The site on PqqD, the pyrroloquinoline quinone biosynthesis peptide chaperone of Paracoccus, is chemically mixed. A nonpolar patch on its helices lies among acidic side chains, while the rest of the site combines exposed strands with arginines. An antibody Fv has to cover the nonpolar surface while accommodating charges of both signs. All structures and binding effects described here are inferred by computation, and none has been observed experimentally.

Target sequence: MTDAQTLKLDPHAVPWLPRGVRLAEDKVRGMRVLLGPERAMQLDEVGDAILTSLDGRRSVAQIAGDLGARFGAPPAEVLPDVSEFLSGLIERRLVFTTPDKPWT

Starting Fv: VH: EVQLVQSGAEVKKPGESLKISCKGSGYDYEYIFLAWVRQMPGKGLEWMGMIDVTDSNTRYSPSFQGQVTISADKSITTAYLQWSSLKASDTAMYYCARVTIFIGYSLDYWGQGTLVTVSS VL: DIVMTQTPLSSPVTLGQPASISCRSSQSLVRFLGTSTLSWLQQRPGQPPRLLIYKASNRASGVPDRFSGSGAGTDFTLKISRVEAEDVGVYYCMQFRGNTATFGGGTKVEIK

Co-folded model of the target and the binder:
């Protein structure tokens, strides 16, 4: 759990994968990957579960709650993990959020 | 496959500056995170900090914040550890390691180490 | 910061006998899906560290099956089922949260 000042992601933001970024399977290495325009990123089971949950409709908080319910984990433990993971990808423009501001 | 090759051993006097390097190669995928780890003679491992080589985003251990500079050159996949003014207490082995921040949160590949000796 | 406490500091072991190393964290290391961000490293004399175990129980590539990791939350164990001569060295637990890692103090395994 991180304090509110270390969370860099609005829990009400709706995350989504932009055009040119997709989940795929690397059959040679037997792993899941996130494919971006210039690079691929290996995923473990946590990253795969989070990114598979992105649907352009649910907020970060809703995704964390749904993951907690599905996998038997308290939402207080899931939300910081989801936020940290997605923040890293947002900084790298592999995940976008909406709305950046309401009414824009 | 993945290899981290560090610059050679250094013998320095207190007050001198120093910059040591860690060059990575053999990556198949992605973003590269490299960490620096200090091991003082006869002592355990100490985390100094890490850098995302791709964008130079850097995180320092509180114990090392302001004491060293970590930097990178993306074009040659190299990270650096730098002192502006060495102290005798900086005598140690310095390792670099790859951080798997998005997949396992471990240090899966290690450089051979750079021995730094600072003495009058 | 999270404090990692290892015991014992030294573990002299007869060849072929088991060794067990304990690591305790000051805070829980559990992430969702039950994953704990706890690693075990081996440092043989005169060599850099090498990864043995990640996520508490997963053996790294090339690590013999006599090494096993267990535990969750705050209490973790590294076991060597039958110690061999090449297992001499110092073993460290390591946690990684908040883009910062901390190491345990190390446990020296040696042949008596």
């Amino acid at each position: 759990m991180t304090d509110a000042q270390t969370l860099k992601l609005d829990p009400h933001a709706v995350p989504w994968l932009p055009r040119g970024v997709r989940l795929a399977e690397d059959k040679v290495r037997g792993m899941r990957v996130l494919l971006g325009p210039e690079r691929a990123m290996q995923l473990d089971e946590v990253g795969d579960a989070i990114l598979t949950s992105l649907d352009g409709r649910r907020s970060v908080a809703q995704i964390a709650g749904d993951l907690g319910a599905r996998f038997g984990a308290p939402p207080a433990e899931v939300l910081p993990d989801v936020s940290e993971f997605l923040s890293g990808l947002i900084e790298r423009r592999l995940v976008f959020t909406t709305p950046d501001k309401p009414w824009t | 496959e993945v290899q981290l090759v560090q610059s050679g051993a250094e013998v320095k006097k207190p007050g001198e500056s120093l910059k040591i390097s860690c060059k990575g190669s053999g990556y198949d995928y992605e973003y590269i995170f490299l960490a620096w780890v200090r091991q003082m003679p006869g002592k355990g491992l100490e985390w100094m900090g890490m850098i995302d080589v791709t964008d130079s985003n850097t995180r320092y251990s509180p114990s090392f914040q302001g004491q060293v500079t970590i930097s990178a050159d993306k074009s040659i996949t190299t990270a650096y550890l730098q002192w502006s003014s060495l102290k005798a207490s900086d005598t140690a082995m310095y390792y670099c390691a790859r951080v798997t921040i998005f997949i396992g949160y471990s240090l899966d590949y290690w450089g051979q180490g750079t021995l730094v000796t600072v003495s009058s | 910061d999270i404090v990692m406490t290892q015991t014992p500091l030294s573990s002299p072991v007869t060849l072929g006998q088991p060794a067990s190393i304990s690591c305790r964290s000051s805070q829980s290391l559990v992430r969702f899906l039950g994953t704990s961000t706890l690693s075990w490293l081996q440092q043989r004399p005169g060599q850099p560290p090498r990864l043995l175990i990640y996520k508490a129980s997963n053996r790294a590539s090339g690590v013999p099956d006599r090494f096993s990791g267990s535990g969750a939350g705050t209490d973790f164990t590294l076991k060597i089922s039958r110690v061999e001569a090449e297992d001499v060295g110092v073993y460290y637990c390591m946690q990684f949260r908040g883009n910062t890692a901390t190491f345990g103090g190390g446990t020296k395994v040696e042949i008596k």

Binder residues carry the prefix HC or LC for the heavy or light chain, and residues without a prefix belong to the target. Numbering is sequential along each chain and follows no antibody scheme. Each variant is built on, and compared with, the best design so far, called the baseline.

Here LC T35L, in CDR-L1, is examined. Predicted binding to the target is essentially unaffected by it. The threonine only grazes E45 and V46, whereas the leucine rests against E45. Elsewhere, HC Y29 picks up M31 and HC E30 loses Q42. A larger nonpolar group probably earns little beside an acidic residue, and the baseline stands.

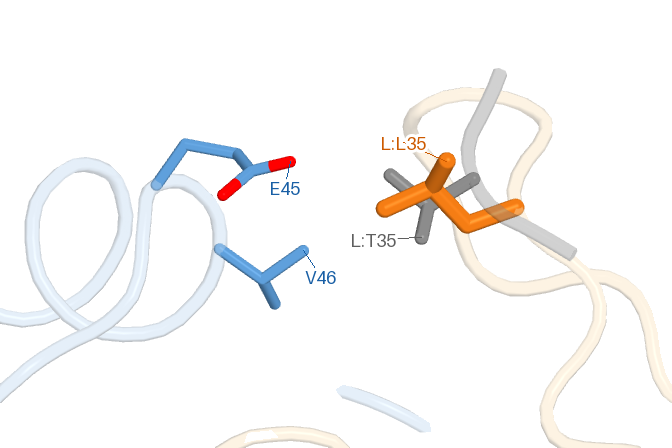
LC T35L beside E45 and V46, with the old side chain in gray, the new one in orange and target residues in blue. Each close-up shows one of several predicted models, with close polar atoms joined by dashes; the description keeps to bonds found in a majority of the models.

For HC E30S, in CDR-H1, the predicted call is no real difference. The glutamate hydrogen-bonds through its backbone to R39 and the backbone of A40, and lies against Q42. The serine bonds to the backbone of E38 instead, and HC Y31 loses touch with L94. One polar arrangement seems to stand in for another, and the substitution is not kept.

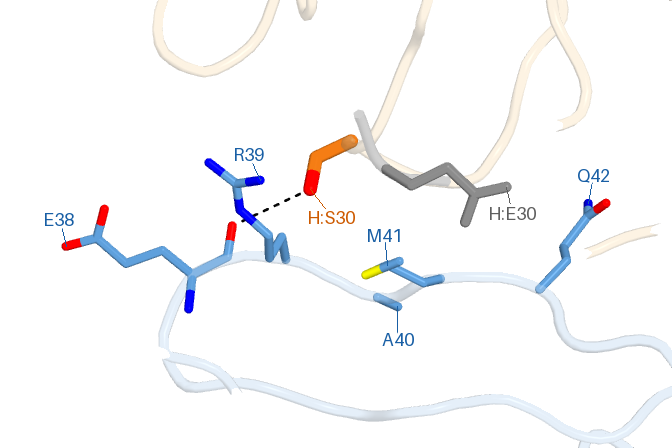
HC E30S with the target stretch from E38 to Q42.

Variant HC Y29W, also in CDR-H1, is predicted to be affinity-lowering. The tyrosine hydrogen-bonds to D26 and nestles against D26, R29 and A40. With tryptophan, the binder cannot be placed reliably, so there are no new contacts to interpret. The missing hydroxyl and the wider ring are both plausible causes. The tyrosine stays.

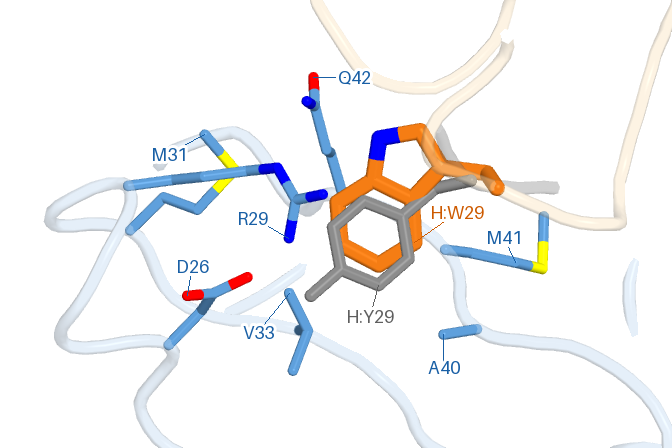
HC Y29W among target residues including D26, R29, M31 and A40.

Relative to the baseline, LC G98N in CDR-L3 is predicted to favor complex formation. The glycine hardly reaches E84, but the asparagine forms a hydrogen bond to it through its backbone. Because the bond comes from the main chain, the benefit may lie in replacing a flexible glycine and steadying the loop. HC E30 also shifts its packing from Q42 to R39, and HC Y31 loses L94. This variant becomes the baseline.

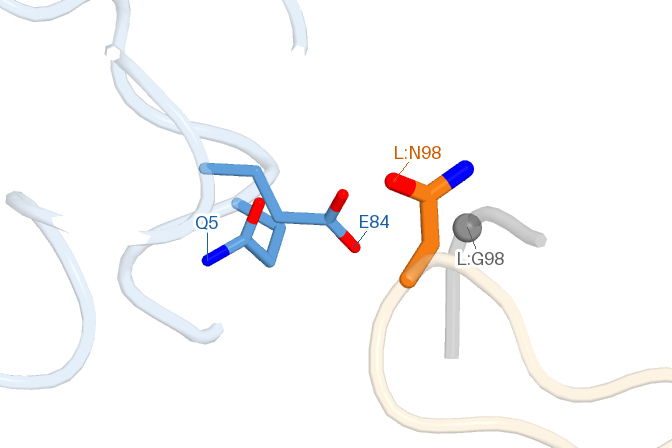
LC G98N with target residues Q5 and E84.

The HC D52W variant, altered in CDR-H2, loses predicted affinity. In the baseline, the aspartate forms salt bridges with both R39 and R92. No dependable binding geometry emerges for the tryptophan, which presumably suffers from putting a bulky neutral ring where the arginines had a negative partner. The aspartate is retained.

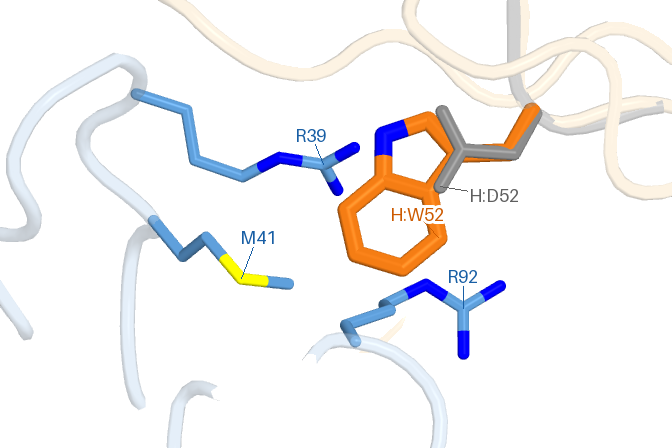
HC D52W, laid onto the earlier design's pose, with R39, M41 and R92.

Here HC D55Y, in the same loop, is examined. Modelled binding is greatly diminished by it. The aspartate pairs with R39, and the tyrosine variant has no well-defined position on the target. Tyrosine can lie against an arginine but cannot balance its charge, which suggests that charge is what this position supplies. The baseline is unchanged.

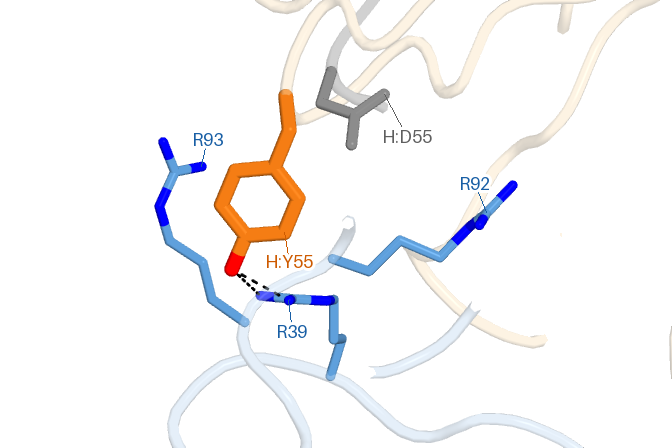
HC D55Y with target arginines R39, R92 and R93.

For HC G104P, in CDR-H3, the predicted call is worse. Both residues merely brush D44, so the differences lie elsewhere. HC F102 loses G88, HC I103 loses L43 and LC K55 loses a salt bridge to D44, although HC Y31 gains contact with R39. Proline's constrained backbone may reshape the loop enough to displace its neighbors. The glycine remains.

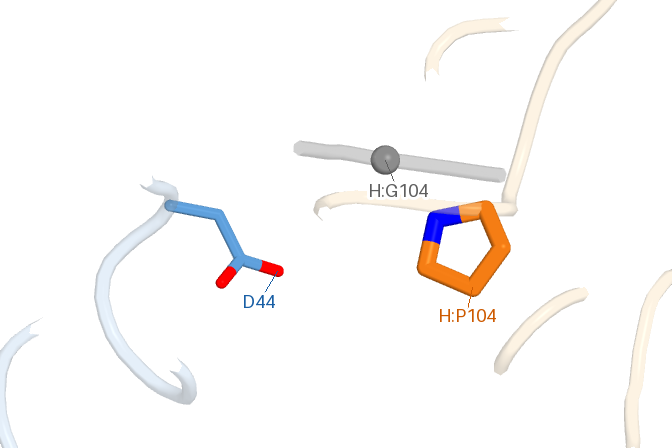
HC G104P next to target residue D44.

Variant LC L33N, in CDR-L1, is computed to be strongly affinity-enhancing. The leucine lies against E45, V46 and F71, and the asparagine keeps V46 and F71 while releasing E45. Nearby, LC R31 gains a salt bridge to D44 and contact with V46. Farther off, HC D55 gains a salt bridge to R92, while HC F102 loses G88 and L89. A smaller, polar residue may suit this boundary between nonpolar and acidic surface, letting the Fv settle into better charge pairing. The substitution joins LC G98N in the baseline.

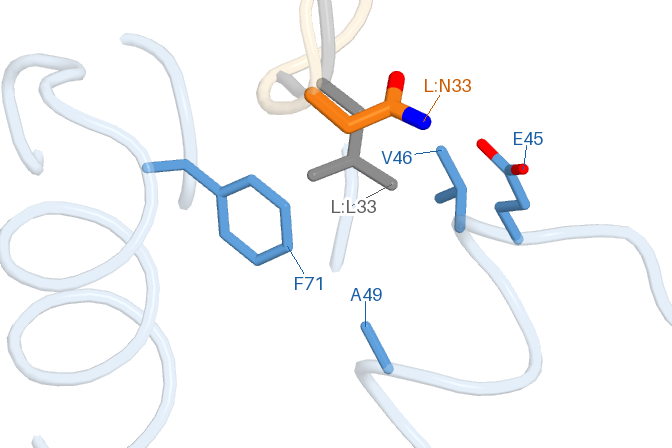
LC L33N with target residues E45, V46, A49 and F71.

Relative to the baseline, the neighboring substitution LC F32W is predicted to strongly disfavor complex formation. The phenylalanine sits among V46, A49, I50, L67, F71, V78 and D81, and its backbone hydrogen-bonds to D81. Tryptophan retains only V46, and the binder moves on the target. The likely reading is that this pocket between helices fits a phenyl ring and has no room for an indole. The phenylalanine is kept.

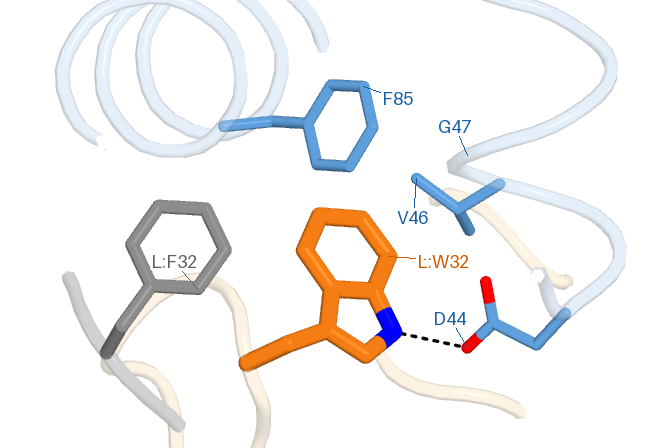
LC F32W, with the old binder laid onto the new pose, near D44, V46, G47 and F85.

The LC N98E variant, in CDR-L3, loses a great deal of predicted affinity. The backbone hydrogen bond to E84 disappears, and the glutamate finds no lasting partner. The binder shifts, with HC D55 losing R92 and LC F32 no longer resting against D81. Repulsion from E84 probably outweighs any benefit of having a residue stiffer than glycine, so the neutral asparagine stays.

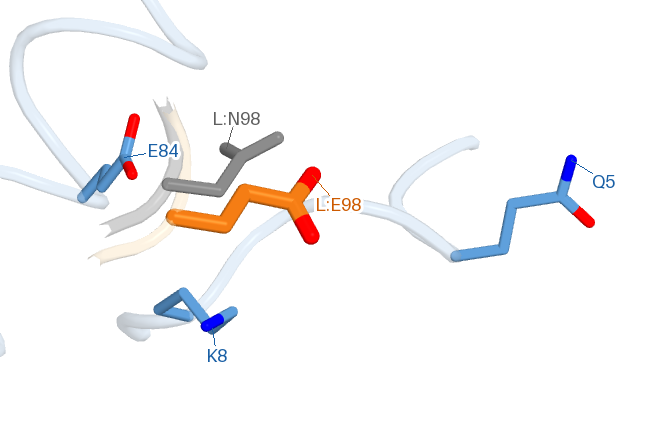
LC N98E with target residues Q5, K8 and E84.

Here HC D52E, in CDR-H2, is examined. Predicted binding is sharply diminished by it. The aspartate's salt bridges to R39 and R92 give way to no stable contact, the binder is displaced, and HC D55 also loses R92. Since both glutamate and tryptophan fall short, this position appears to need a short reach as well as a negative charge. The baseline keeps aspartate.

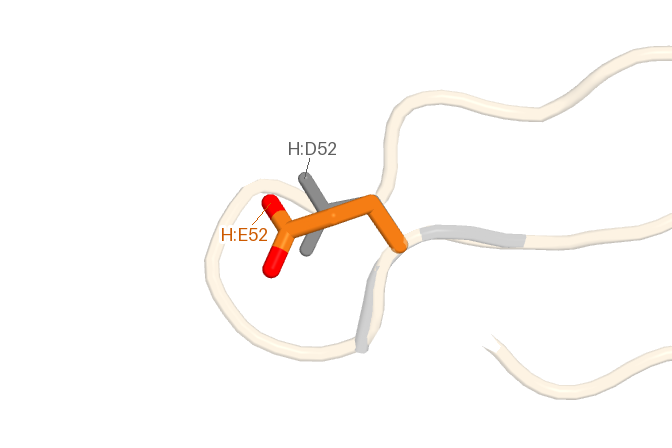
HC D52E, with the old binder laid onto the new pose and no target residue drawn.

For LC R97W, in CDR-L3, the predicted call is far worse. The arginine bridges D81 and E84, which lie about one helical turn apart. The tryptophan variant yields no trustworthy arrangement of the complex. Removing the positive partner of both acids is the simplest explanation, and the substitution is dropped.

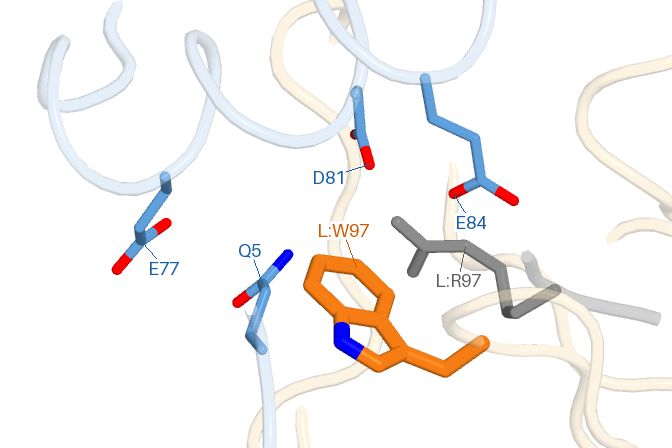
LC R97W with target residues Q5, E77, D81 and E84.

Variant HC Y31E, in CDR-H1, is predicted to be affinity-enhancing. The tyrosine lies along A40, M41 and Q42, whereas the glutamate touches only M41, and HC D28 stops packing against R29. These contacts do not explain the gain. An added negative charge may suit the arginine-rich side of the site, though the glutamate forms no salt bridge. The substitution is carried into the baseline.

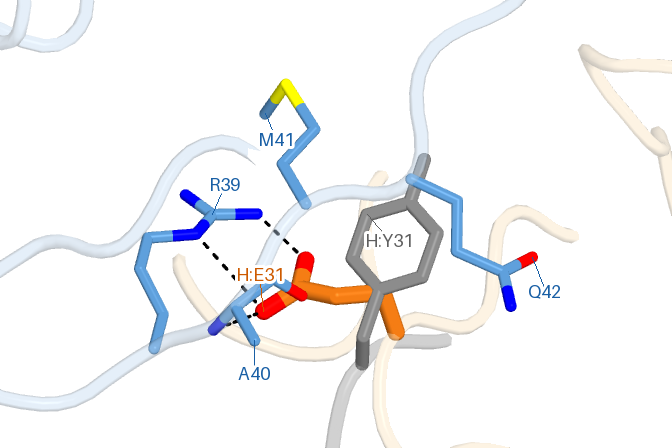
HC Y31E along target residues R39, A40, M41 and Q42.

Relative to the baseline, HC N57D in CDR-H2 is expected to disfavor complex formation. The asparagine hydrogen-bonds to E91 and leans on R92. Aspartate has nearly the same shape, but it lacks the amide donor and brings a negative charge close to E91. That repulsion seems to outweigh any attraction to R92, and the asparagine is retained.

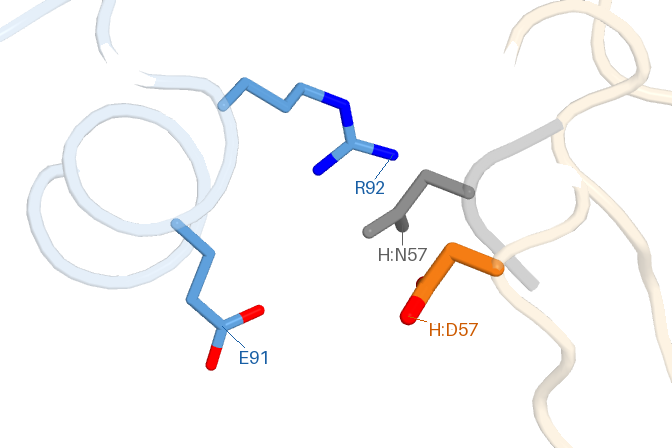
HC N57D with target residues E91 and R92.

The LC R31S variant, in CDR-L1, loses predicted affinity by a wide margin. The arginine forms a salt bridge with D44 and lies against V46 and D81, while serine scarcely reaches the latter two. LC F32 also loses its backbone hydrogen bond to D81, and LC R97 its salt bridge to E84. The long cationic side chain apparently helps hold its neighbors in place, and it stays.

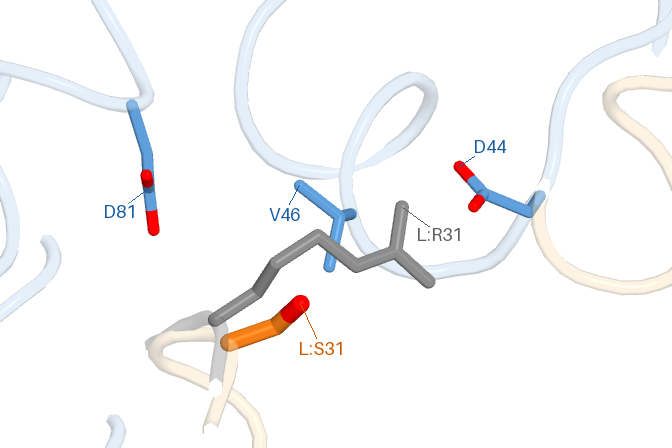
LC R31S with target residues D44, V46 and D81.

The best design of the series combines LC G98N, LC L33N and HC Y31E. It is predicted to bind far better than the starting Fv, and its interface is modelled with confidence.

Final Fv: VH: EVQLVQSGAEVKKPGESLKISCKGSGYDYEEIFLAWVRQMPGKGLEWMGMIDVTDSNTRYSPSFQGQVTISADKSITTAYLQWSSLKASDTAMYYCARVTIFIGYSLDYWGQGTLVTVSS VL: DIVMTQTPLSSPVTLGQPASISCRSSQSLVRFNGTSTLSWLQQRPGQPPRLLIYKASNRASGVPDRFSGSGAGTDFTLKISRVEAEDVGVYYCMQFRNNTATFGGGTKVEIK

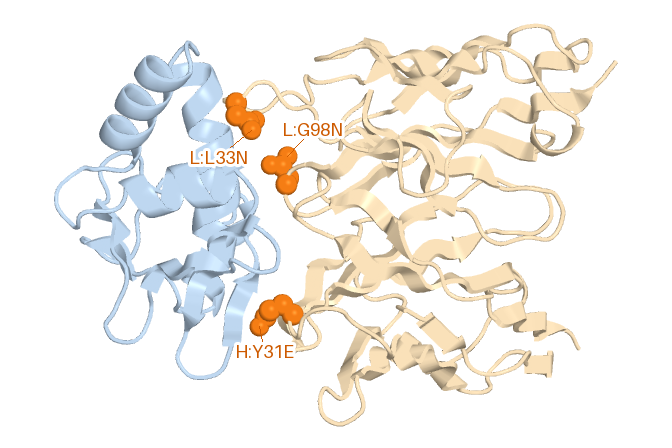
The final complex, with the target in pale blue, the binder in pale orange and the side chains that differ from the start as orange spheres.

The predictions favor a binder that fills the helical pocket with phenylalanine at LC 32 and pairs the surrounding acids with arginines, LC R31 facing D44 and LC R97 facing D81 and E84. They favor asparagine at the pocket's rim, at LC 33, and beside E84, at LC 98. On the basic side, they favor aspartates at HC 52 and HC 55 for R39 and R92, a neutral amide at HC 57 for E91, and, for less clear reasons, glutamate over tyrosine at HC 31. LC K55 and HC R59 add salt bridges to E45 and E91 respectively, although no variant tests them. HC 30 and LC 35 each tolerate the one alternative tried.

The predictions argue against tryptophan at HC 29, HC 52, LC 32 or LC 97, proline at HC 104, and acids facing E84 or E91. They also argue against removing the charges that anchor either side, or even lengthening the aspartate at HC 52 by a single methylene.